Student: What is the target, and where does the binder sit?

Tutor: It is a HigA family antidote protein from Pseudomonadota, the antitoxin of a bacterial toxin-antitoxin pair. The binder is a nanobody, modelled against several helices and their neighbouring loops. All structures and effects here are unverified predictions from a structural model.

Student: Here are the sequences, each numbered sequentially, without an antibody numbering scheme.

Target: MDTHLHHPHPGAILREDVLPALGLTVTEAAAQLDVTRATLSRVLNGRAAVSPEMALRIEAWLGRDRGGDAGLWLRMQANFDRHAAELRLRDHPLRVMRAPEAVPA

Starting binder: QVQLQESGGGLVQPGGSLRLSCAASGSISEMVLAGWYRQPPGKQREWVATITRSGEIFYADSVKGRFAISRDNAKNTVYLQMNDLKPEDTAVYYCNAISRYGMSWGQGTQVTVSS

Computed backbone of the complex, before any changes:
């Protein structure tokens, strides 16, 4: 079983769970979010990140009390991006030097 | 649809602890987001903590470091361990879950933090 599928793009959560739970098509959800269908579709398919603006649209759309907290959606996106980067860099380690110690006062 | 029932609320002194439970009638492992919300007296319901299907955990800043969310898929239960409780934590606590089959809320459990 492929364990990296445990960190789905937050757009997949919208596509597979939120939209069906609300009974909305992509077209209807895009209209409610005040974005084009194409813009929403890229997020739903993992081709675009949930941006800070999109996170705020989701917050206004769902409400903070119904899973729409913008910070939640941004943190989910950041976790996805971090995991994806770790996978890409597994065989190509970064050449980053340890920062020096802070200068004494 | 998934039905949720909270338990574990009560009266506790400042600095005390409580553990809330949220029992689900369906499989909690099929839920994409499970979480805790609270409604303080006279205020709107606010987000507290979330655990995703993959096990990722998120907290509101006001509770980070004091509260711990977890789940037990075998028991179909989500937990909220609340430590170092403060009077401002007084609220009705609700669990919530989102899945492809809908959004579900529990009935709520009262937590009162008072000397």
């Amino acid at each position: 079983m492929d364990t990296h599928l445990h960190h789905p793009h937050p757009g997949a959560i919208l596509r597979e769970d939120v939209l069906p739970a609300l009974g909305l098509t992509v077209t209807e959800a895009a209209a409610q979010l005040d974005v084009t269908r194409a813009t929403l579709s890229r997020v739903l398919n993992g081709r675009a990140a949930v941006s800070p603006e999109m996170a705020l649209r989701i917050e206004a759309w769902l409400g903070r009390d119904r899973g729409g907290d913008a910070g939640l959606w941004l943190r989910m996106q950041a976790n996805f991006d971090r995991h994806a980067a770790e996978l890409r860099l597994r065989d190509h380690p970064l050449r980053v030097m340890r920062a020096p110690e802070a200068v004494p006062a | 649809q998934v039905q949720l029932q909270e338990s574990g609320g009560g009266l506790v002194q400042p600095g005390g602890s409580l553990r809330l439970s949220c029992a689900a009638s369906g499989s909690i492992s099929e839920m994409v987001l499970a979480g805790w919300y609270r409604q303080p007296p006279g205020k709107q319901r606010e987000w507290v903590a979330t655990i995703t299907r993959s096990g990722e955990i998120f907290y509101a800043d006001s509770v980070k470091g004091r509260f711990a969310i977890s789940r037990d898929n075998a028991k179909n239960t989500v937990y909220l361990q609340m430590n170092d409780l403060k009077p401002e934590d007084t609220a009705v606590y609700y669990c919530n879950a989102i899945s492809r089959y809908g959004m579900s809320w529990g009935q709520g459990t009262q937590v009162t933090v008072s000397s």

Each round is compared with the baseline, the best design so far. Does S99D give stronger binding than the start?

Tutor: No, predicted binding weakens. The binder's Ser99, in CDR3, only grazes target Asp17 and Ala21, and the mutant cannot be placed reliably. An acid beside Asp17 might be repelled, but that is conjecture.

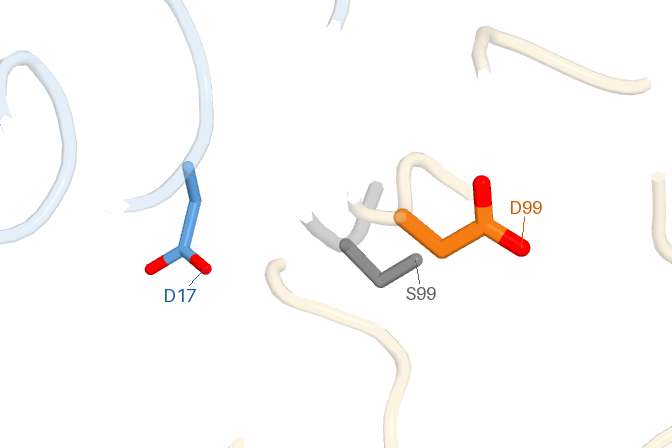
S99D near target Asp17, with the old side chain gray, the new one orange and target residues blue. Dashes in these pictures mark polar contacts in a single prediction; the discussion ignores those that don't recur across predictions.

Student: How does F58K alter the interaction?

Tutor: The predicted interaction is diminished. The binder's Phe58, in CDR2, rests against target Leu72, Arg75, Met76 and Asn79. Lysine yields no dependable pose, plausibly because it removes a flat hydrophobic surface and brings positive charge near Arg75.

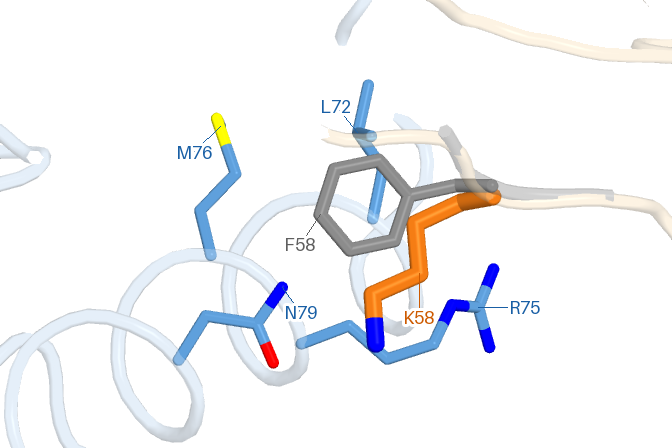
F58K laid onto the earlier pose, with target Leu72, Arg75, Met76 and Asn79.

Student: Would F58L be worth keeping?

Tutor: No, predicted binding declines, and the pose is again uncertain. Leucine is hydrophobic but smaller and branched, so this patch seems to need the breadth of the ring too.

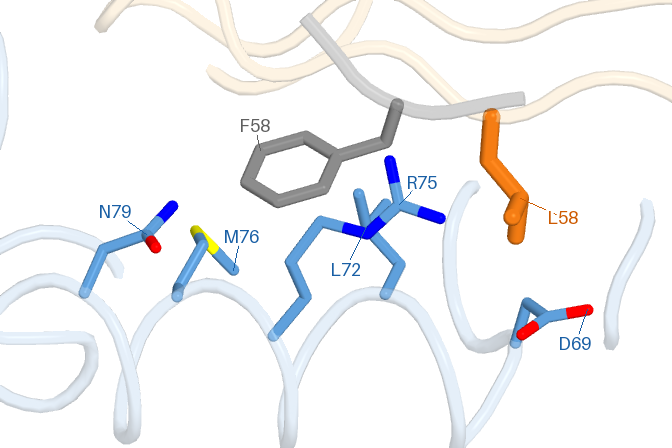
F58L with target Leu72, Arg75, Met76 and Asn79.

Student: Say we engineer in L33F. Gain, loss or no real change?

Tutor: A predicted loss. The binder's Leu33, in CDR1, just brushes target Met76. A rigid ring may not fit there, though the model offers no trustworthy pose to check.

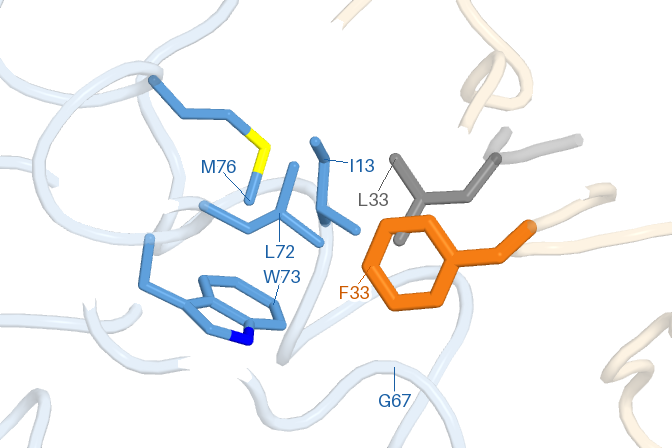
L33F with target Ile13, Leu72, Trp73 and Met76.

Student: Should I prioritize T52I?

Tutor: Yes, predicted binding rises. The binder's Thr52, in CDR2, hardly reaches target Met76, whereas isoleucine packs against both Met76 and Pro8. Replacing a hydroxyl with hydrocarbon probably suits these nonpolar neighbours. Binder Ser54 also meets Pro8, and the Tyr59 backbone hydrogen-bonds to target Arg75, although binder Trp47 loses Arg75. T52I joins the baseline.

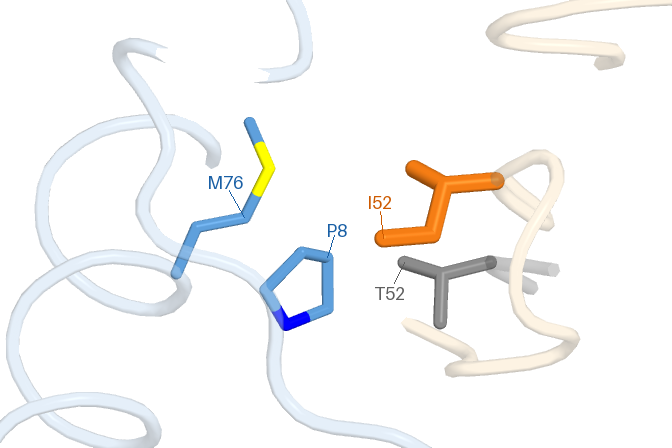
T52I with target Pro8 and Met76.

Student: Does S99D strengthen binding on this new baseline?

Tutor: No, modelled binding weakens. Serine skims target Ala21, and aspartate skims Ala21 and Asp17, adding charge without a bonding partner. Binder Trp47 regains target Arg75, but binder Met103 loses target Arg66, which may contribute.

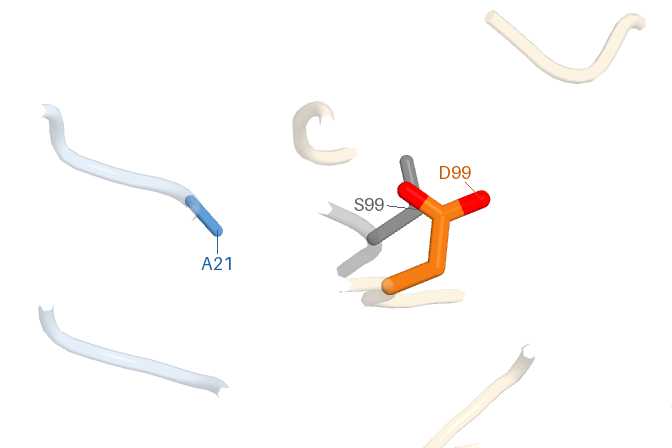
S99D near target Ala21.

Student: What does E56W do to the interaction?

Tutor: It is greatly diminished in the prediction. The binder's Glu56, in CDR2, hydrogen-bonds to target His7 and Asn79. Tryptophan puts a bulky ring in place of the carboxylate accepting those bonds, which may be why no convincing pose emerges.

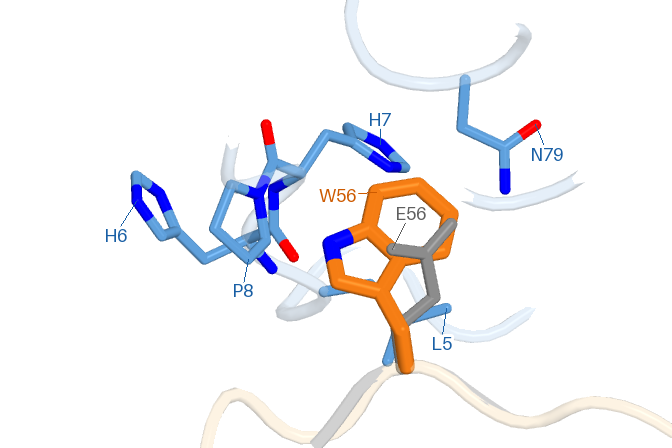
E56W laid onto the earlier pose, with target His7, Pro8 and Asn79.

Student: If M103W were adopted, would it be worth keeping?

Tutor: Yes, predicted binding improves greatly. The binder's Met103, in CDR3, lies against target Arg66. Tryptophan keeps that contact and reaches Leu62, while binder Trp47 picks up target Leu72 and Arg75. The broad indole probably covers nonpolar surface that methionine leaves exposed. M103W is carried forward.

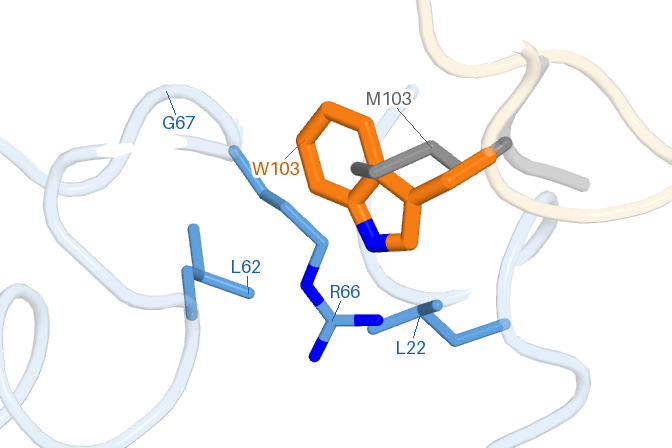
M103W with target Leu22, Leu62, Arg66 and Gly67.

Student: Suppose we combine L33I, R53Q, G55L and I98V. Gain, loss or neither?

Tutor: A large predicted loss, with no reliable pose. In the baseline, binder Arg53 forms salt bridges with target Glu16 and Asp17, which neutral glutamine cannot replace. But binder Leu33 also contacts target Trp73, binder Ile98 contacts target Ala21 and Leu22, and the untethered Gly55 gains bulk, so the blame cannot be assigned.

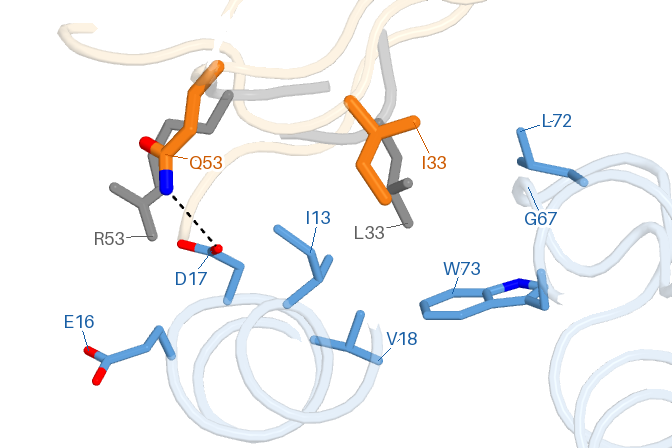
L33I and R53Q with target Glu16, Asp17 and Trp73.

Student: Should I prioritize V32A, L33M, E56D and S99D together?

Tutor: Yes, computed binding rises, and all four enter the baseline. Binder Ala32 still touches target Asp17, Met33 makes only light contacts around target Trp73, and the shorter Asp56 keeps the hydrogen bonds to target His7 and Asn79. Binder Arg100 gains contact with target Pro20 and a backbone hydrogen bond to Ala21, while binder Ile52 loses target Met76. No single mutation can take the credit. S99D, unfavourable alone, may be tolerated here or simply outweighed.

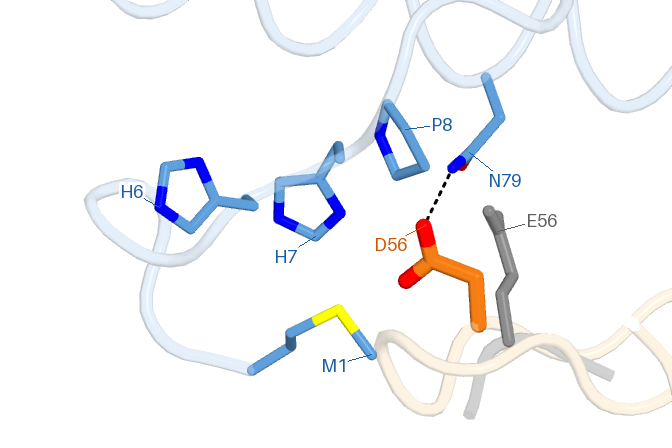
E56D with target His7, Pro8 and Asn79.

Student: Does W103F bring stronger binding?

Tutor: No, predicted binding roughly matches the baseline, so tryptophan stays. Binder Trp103 now contacts target Val18, Ala21, Leu22, Leu62 and Arg66, and hydrogen-bonds to the Arg66 backbone. Phenylalanine retains only the packing against Ala21, Leu22 and Arg66, suggesting that an aromatic ring matters more than that bond.

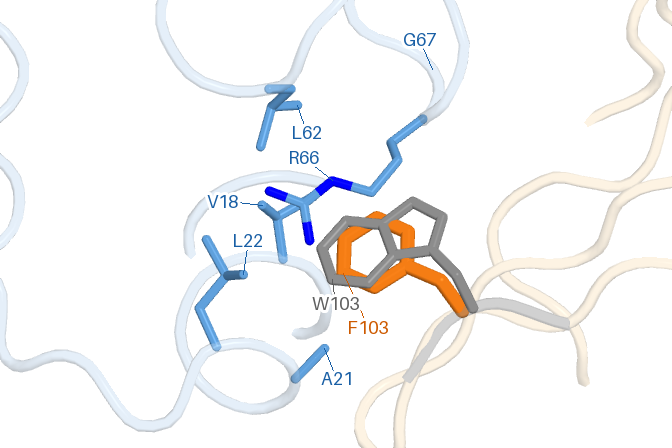
W103F with target Val18, Ala21, Leu22, Leu62 and Arg66.

Student: How do T50G, D56G, D99G and R100E alter the interaction?

Tutor: The modelled interaction is sharply diminished, and the pose becomes uncertain. Glycines remove the side chains that pack against target Leu72 at binder position 50 and bond to His7 and Asn79 at 56, and may loosen the loops. R100E also reverses a charge near the target's acidic Glu16 and Asp17. Any of these could contribute.

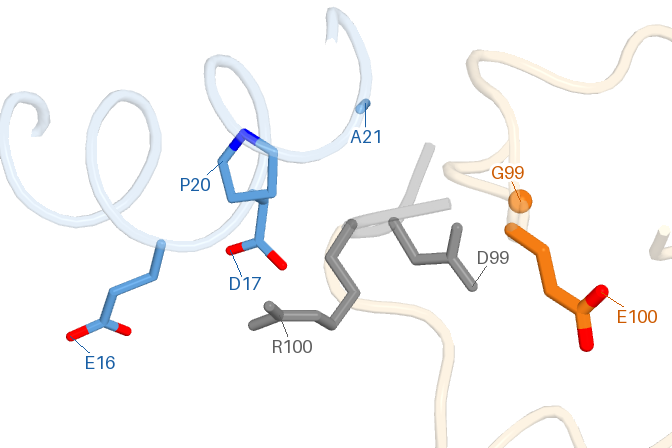
R100E and D99G laid onto the earlier pose, with target Glu16, Asp17, Pro20 and Ala21.

Student: Would Y59F be worth adopting?

Tutor: Not especially; predicted binding barely changes, and the baseline stands. Binder residue 59 hydrogen-bonds to target Arg75 through its backbone, which phenylalanine does equally well.

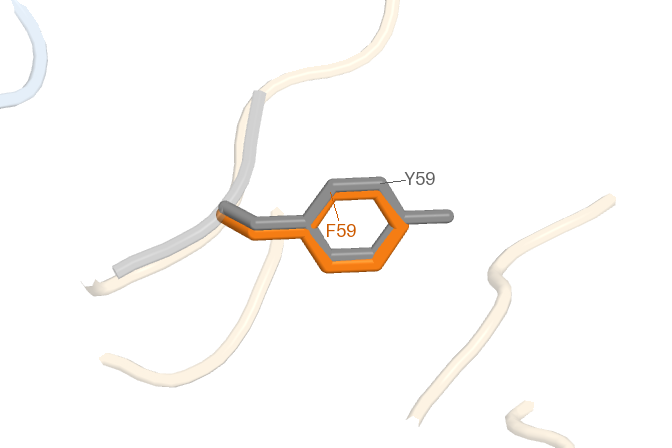
Y59F, with no target residue close enough to draw.

Student: Say we introduce S54A, G55R, Y59D and I98L. Gain, loss or no change?

Tutor: The model predicts a loss. Binder Ala54 gives up serine's contact with target Pro8, and binder Trp47 leaves target Arg75, though Asp59 keeps its backbone bond there. Arg55 merely brushes target His6, and Leu98 skims target Asp17, Val18 and Ala21. Those glancing contacts seem poor compensation.

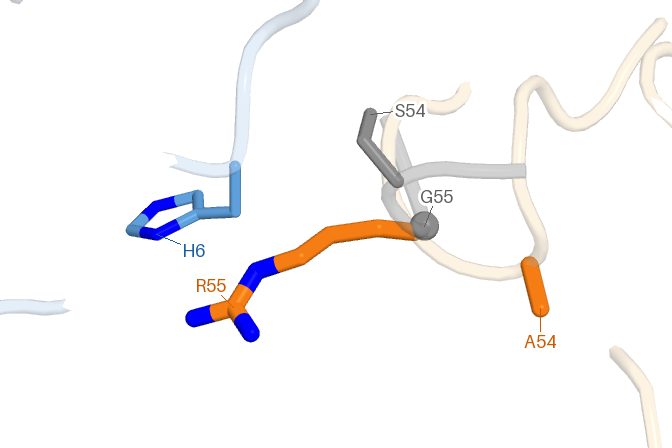
S54A and G55R near target His6, with the old binder laid onto the new pose.

Student: Should I prioritize S54N, D56Y, D99Y and Y101T?

Tutor: No, predicted binding falls steeply. Binder Asn54 gains a hydrogen bond to the target's His6 backbone, but Tyr56 only packs against target Leu5, His7 and Asn79, without aspartate's hydrogen bonds. Tyr99 and Thr101 scarcely meet target Ala21, and binder Arg100 loses target Pro20. Position 56 is a suspect, given E56W, but is not isolated here.

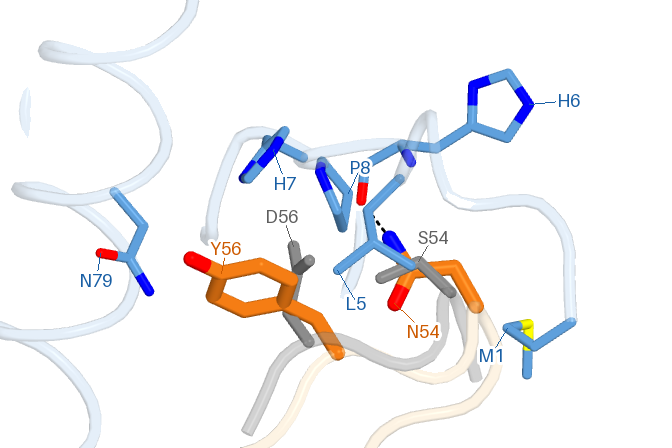
D56Y and S54N with target Leu5, His6, His7 and Asn79.

Student: Do A32S, I52V, R53Q and F58H strengthen binding?

Tutor: No, computed binding is much weaker. Binder Ser32 and His58 gain hydrogen bonds to target Asp17 and Asp69 respectively. However, His58 leaves target Arg75, Met76 and Asn79, Val52 trades target Pro8 and Ile13 for Met76, and Gln53 loses the Asp17 salt bridge. The new polar bonds apparently cannot offset these combined losses.

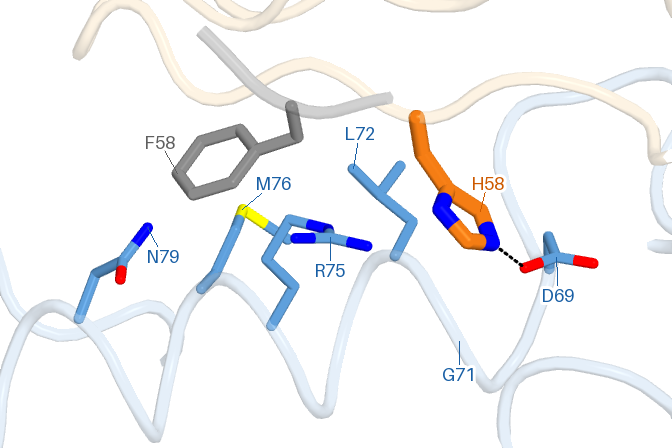
F58H with target Asp69, Gly71, Leu72 and Arg75.

Student: What is the effect of R53D, S54T, Y59D and Y101Q?

Tutor: The predicted interaction is diminished. Binder Thr54, Asp59 and Gln101 keep their predecessors' contacts, but Asp53 loses the salt bridge to target Asp17 and has no stable partner. The charge reversal is the likeliest cause, although binder Trp47, Ile52 and Trp105 also shed contacts.

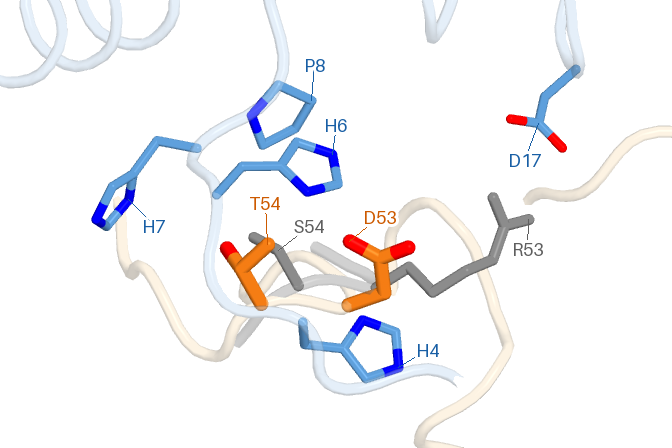
S54T and R53D with target His6, Pro8 and Asp17.

Student: Would D99W be worth keeping?

Tutor: No, predicted binding declines sharply. Despite its size, tryptophan only grazes target Ala21, and neighbouring binder Arg100 loses target Pro20, as in the round containing D99Y. Bulk here may disturb CDR3, though the contacts hardly explain so large a drop.

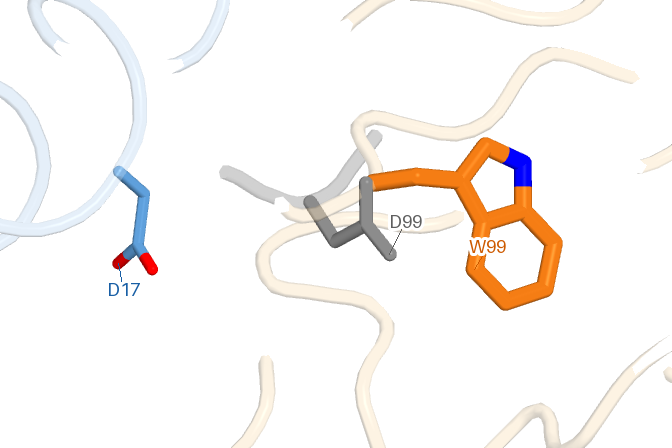
D99W near target Asp17.

Student: Say we make G55Y. Gain, loss or no real change?

Tutor: A large predicted loss. Binder Gly55 has no lasting target contact, and tyrosine adds one with His6. However, binder Ile52 loses target Pro8, and both Trp47 and Tyr59 lose target Arg75. Glycine may permit a CDR2 turn that larger residues distort, consistent with the rounds containing G55L and G55R.

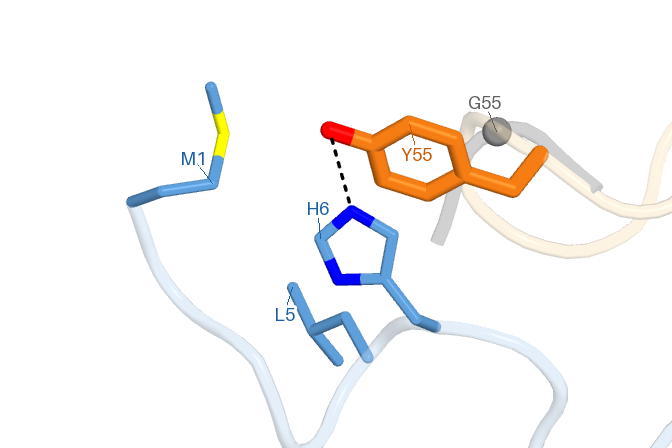
G55Y with target Met1, Leu5 and His6.

Student: Which design comes out best overall?

Tutor: The one carrying V32A, L33M, T52I, E56D, S99D and M103W. Its predicted binding is far better than the start's, and its interface is modelled with confidence.

Final binder: QVQLQESGGGLVQPGGSLRLSCAASGSISEMAMAGWYRQPPGKQREWVATIIRSGDIFYADSVKGRFAISRDNAKNTVYLQMNDLKPEDTAVYYCNAIDRYGWSWGQGTQVTVSS

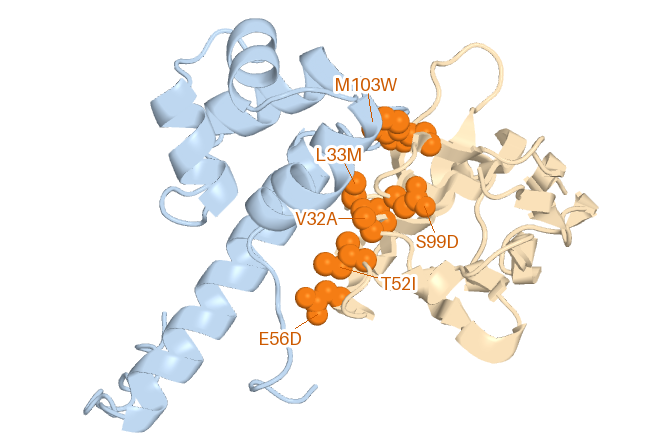
The final complex, with the target pale blue, the binder pale orange and side chains differing from the start as orange spheres.

Student: What does this target want from a binder?

Tutor: The predictions favor an aromatic ring at binder position 103, tryptophan or phenylalanine, against target Ala21, Leu22 and Arg66. They favor phenylalanine at 58, over target Leu72, Arg75, Met76 and Asn79, and isoleucine at 52 beside target Pro8.

Around that packing, they favor an acid at binder 56 to hydrogen-bond with target His7 and Asn79, and arginine at 53 to pair with target Asp17, though Arg53 is never changed alone. The binder's Tyr37, Trp47 and Trp105 add framework contacts, untested by mutation, while positions 59 and 100 contribute backbone hydrogen bonds.

The predictions disfavor bulky rings at binder 33, 55, 56 and 99, lysine or leucine at 58, and combinations that sacrifice the established packing or salt bridge for new contacts at the edges.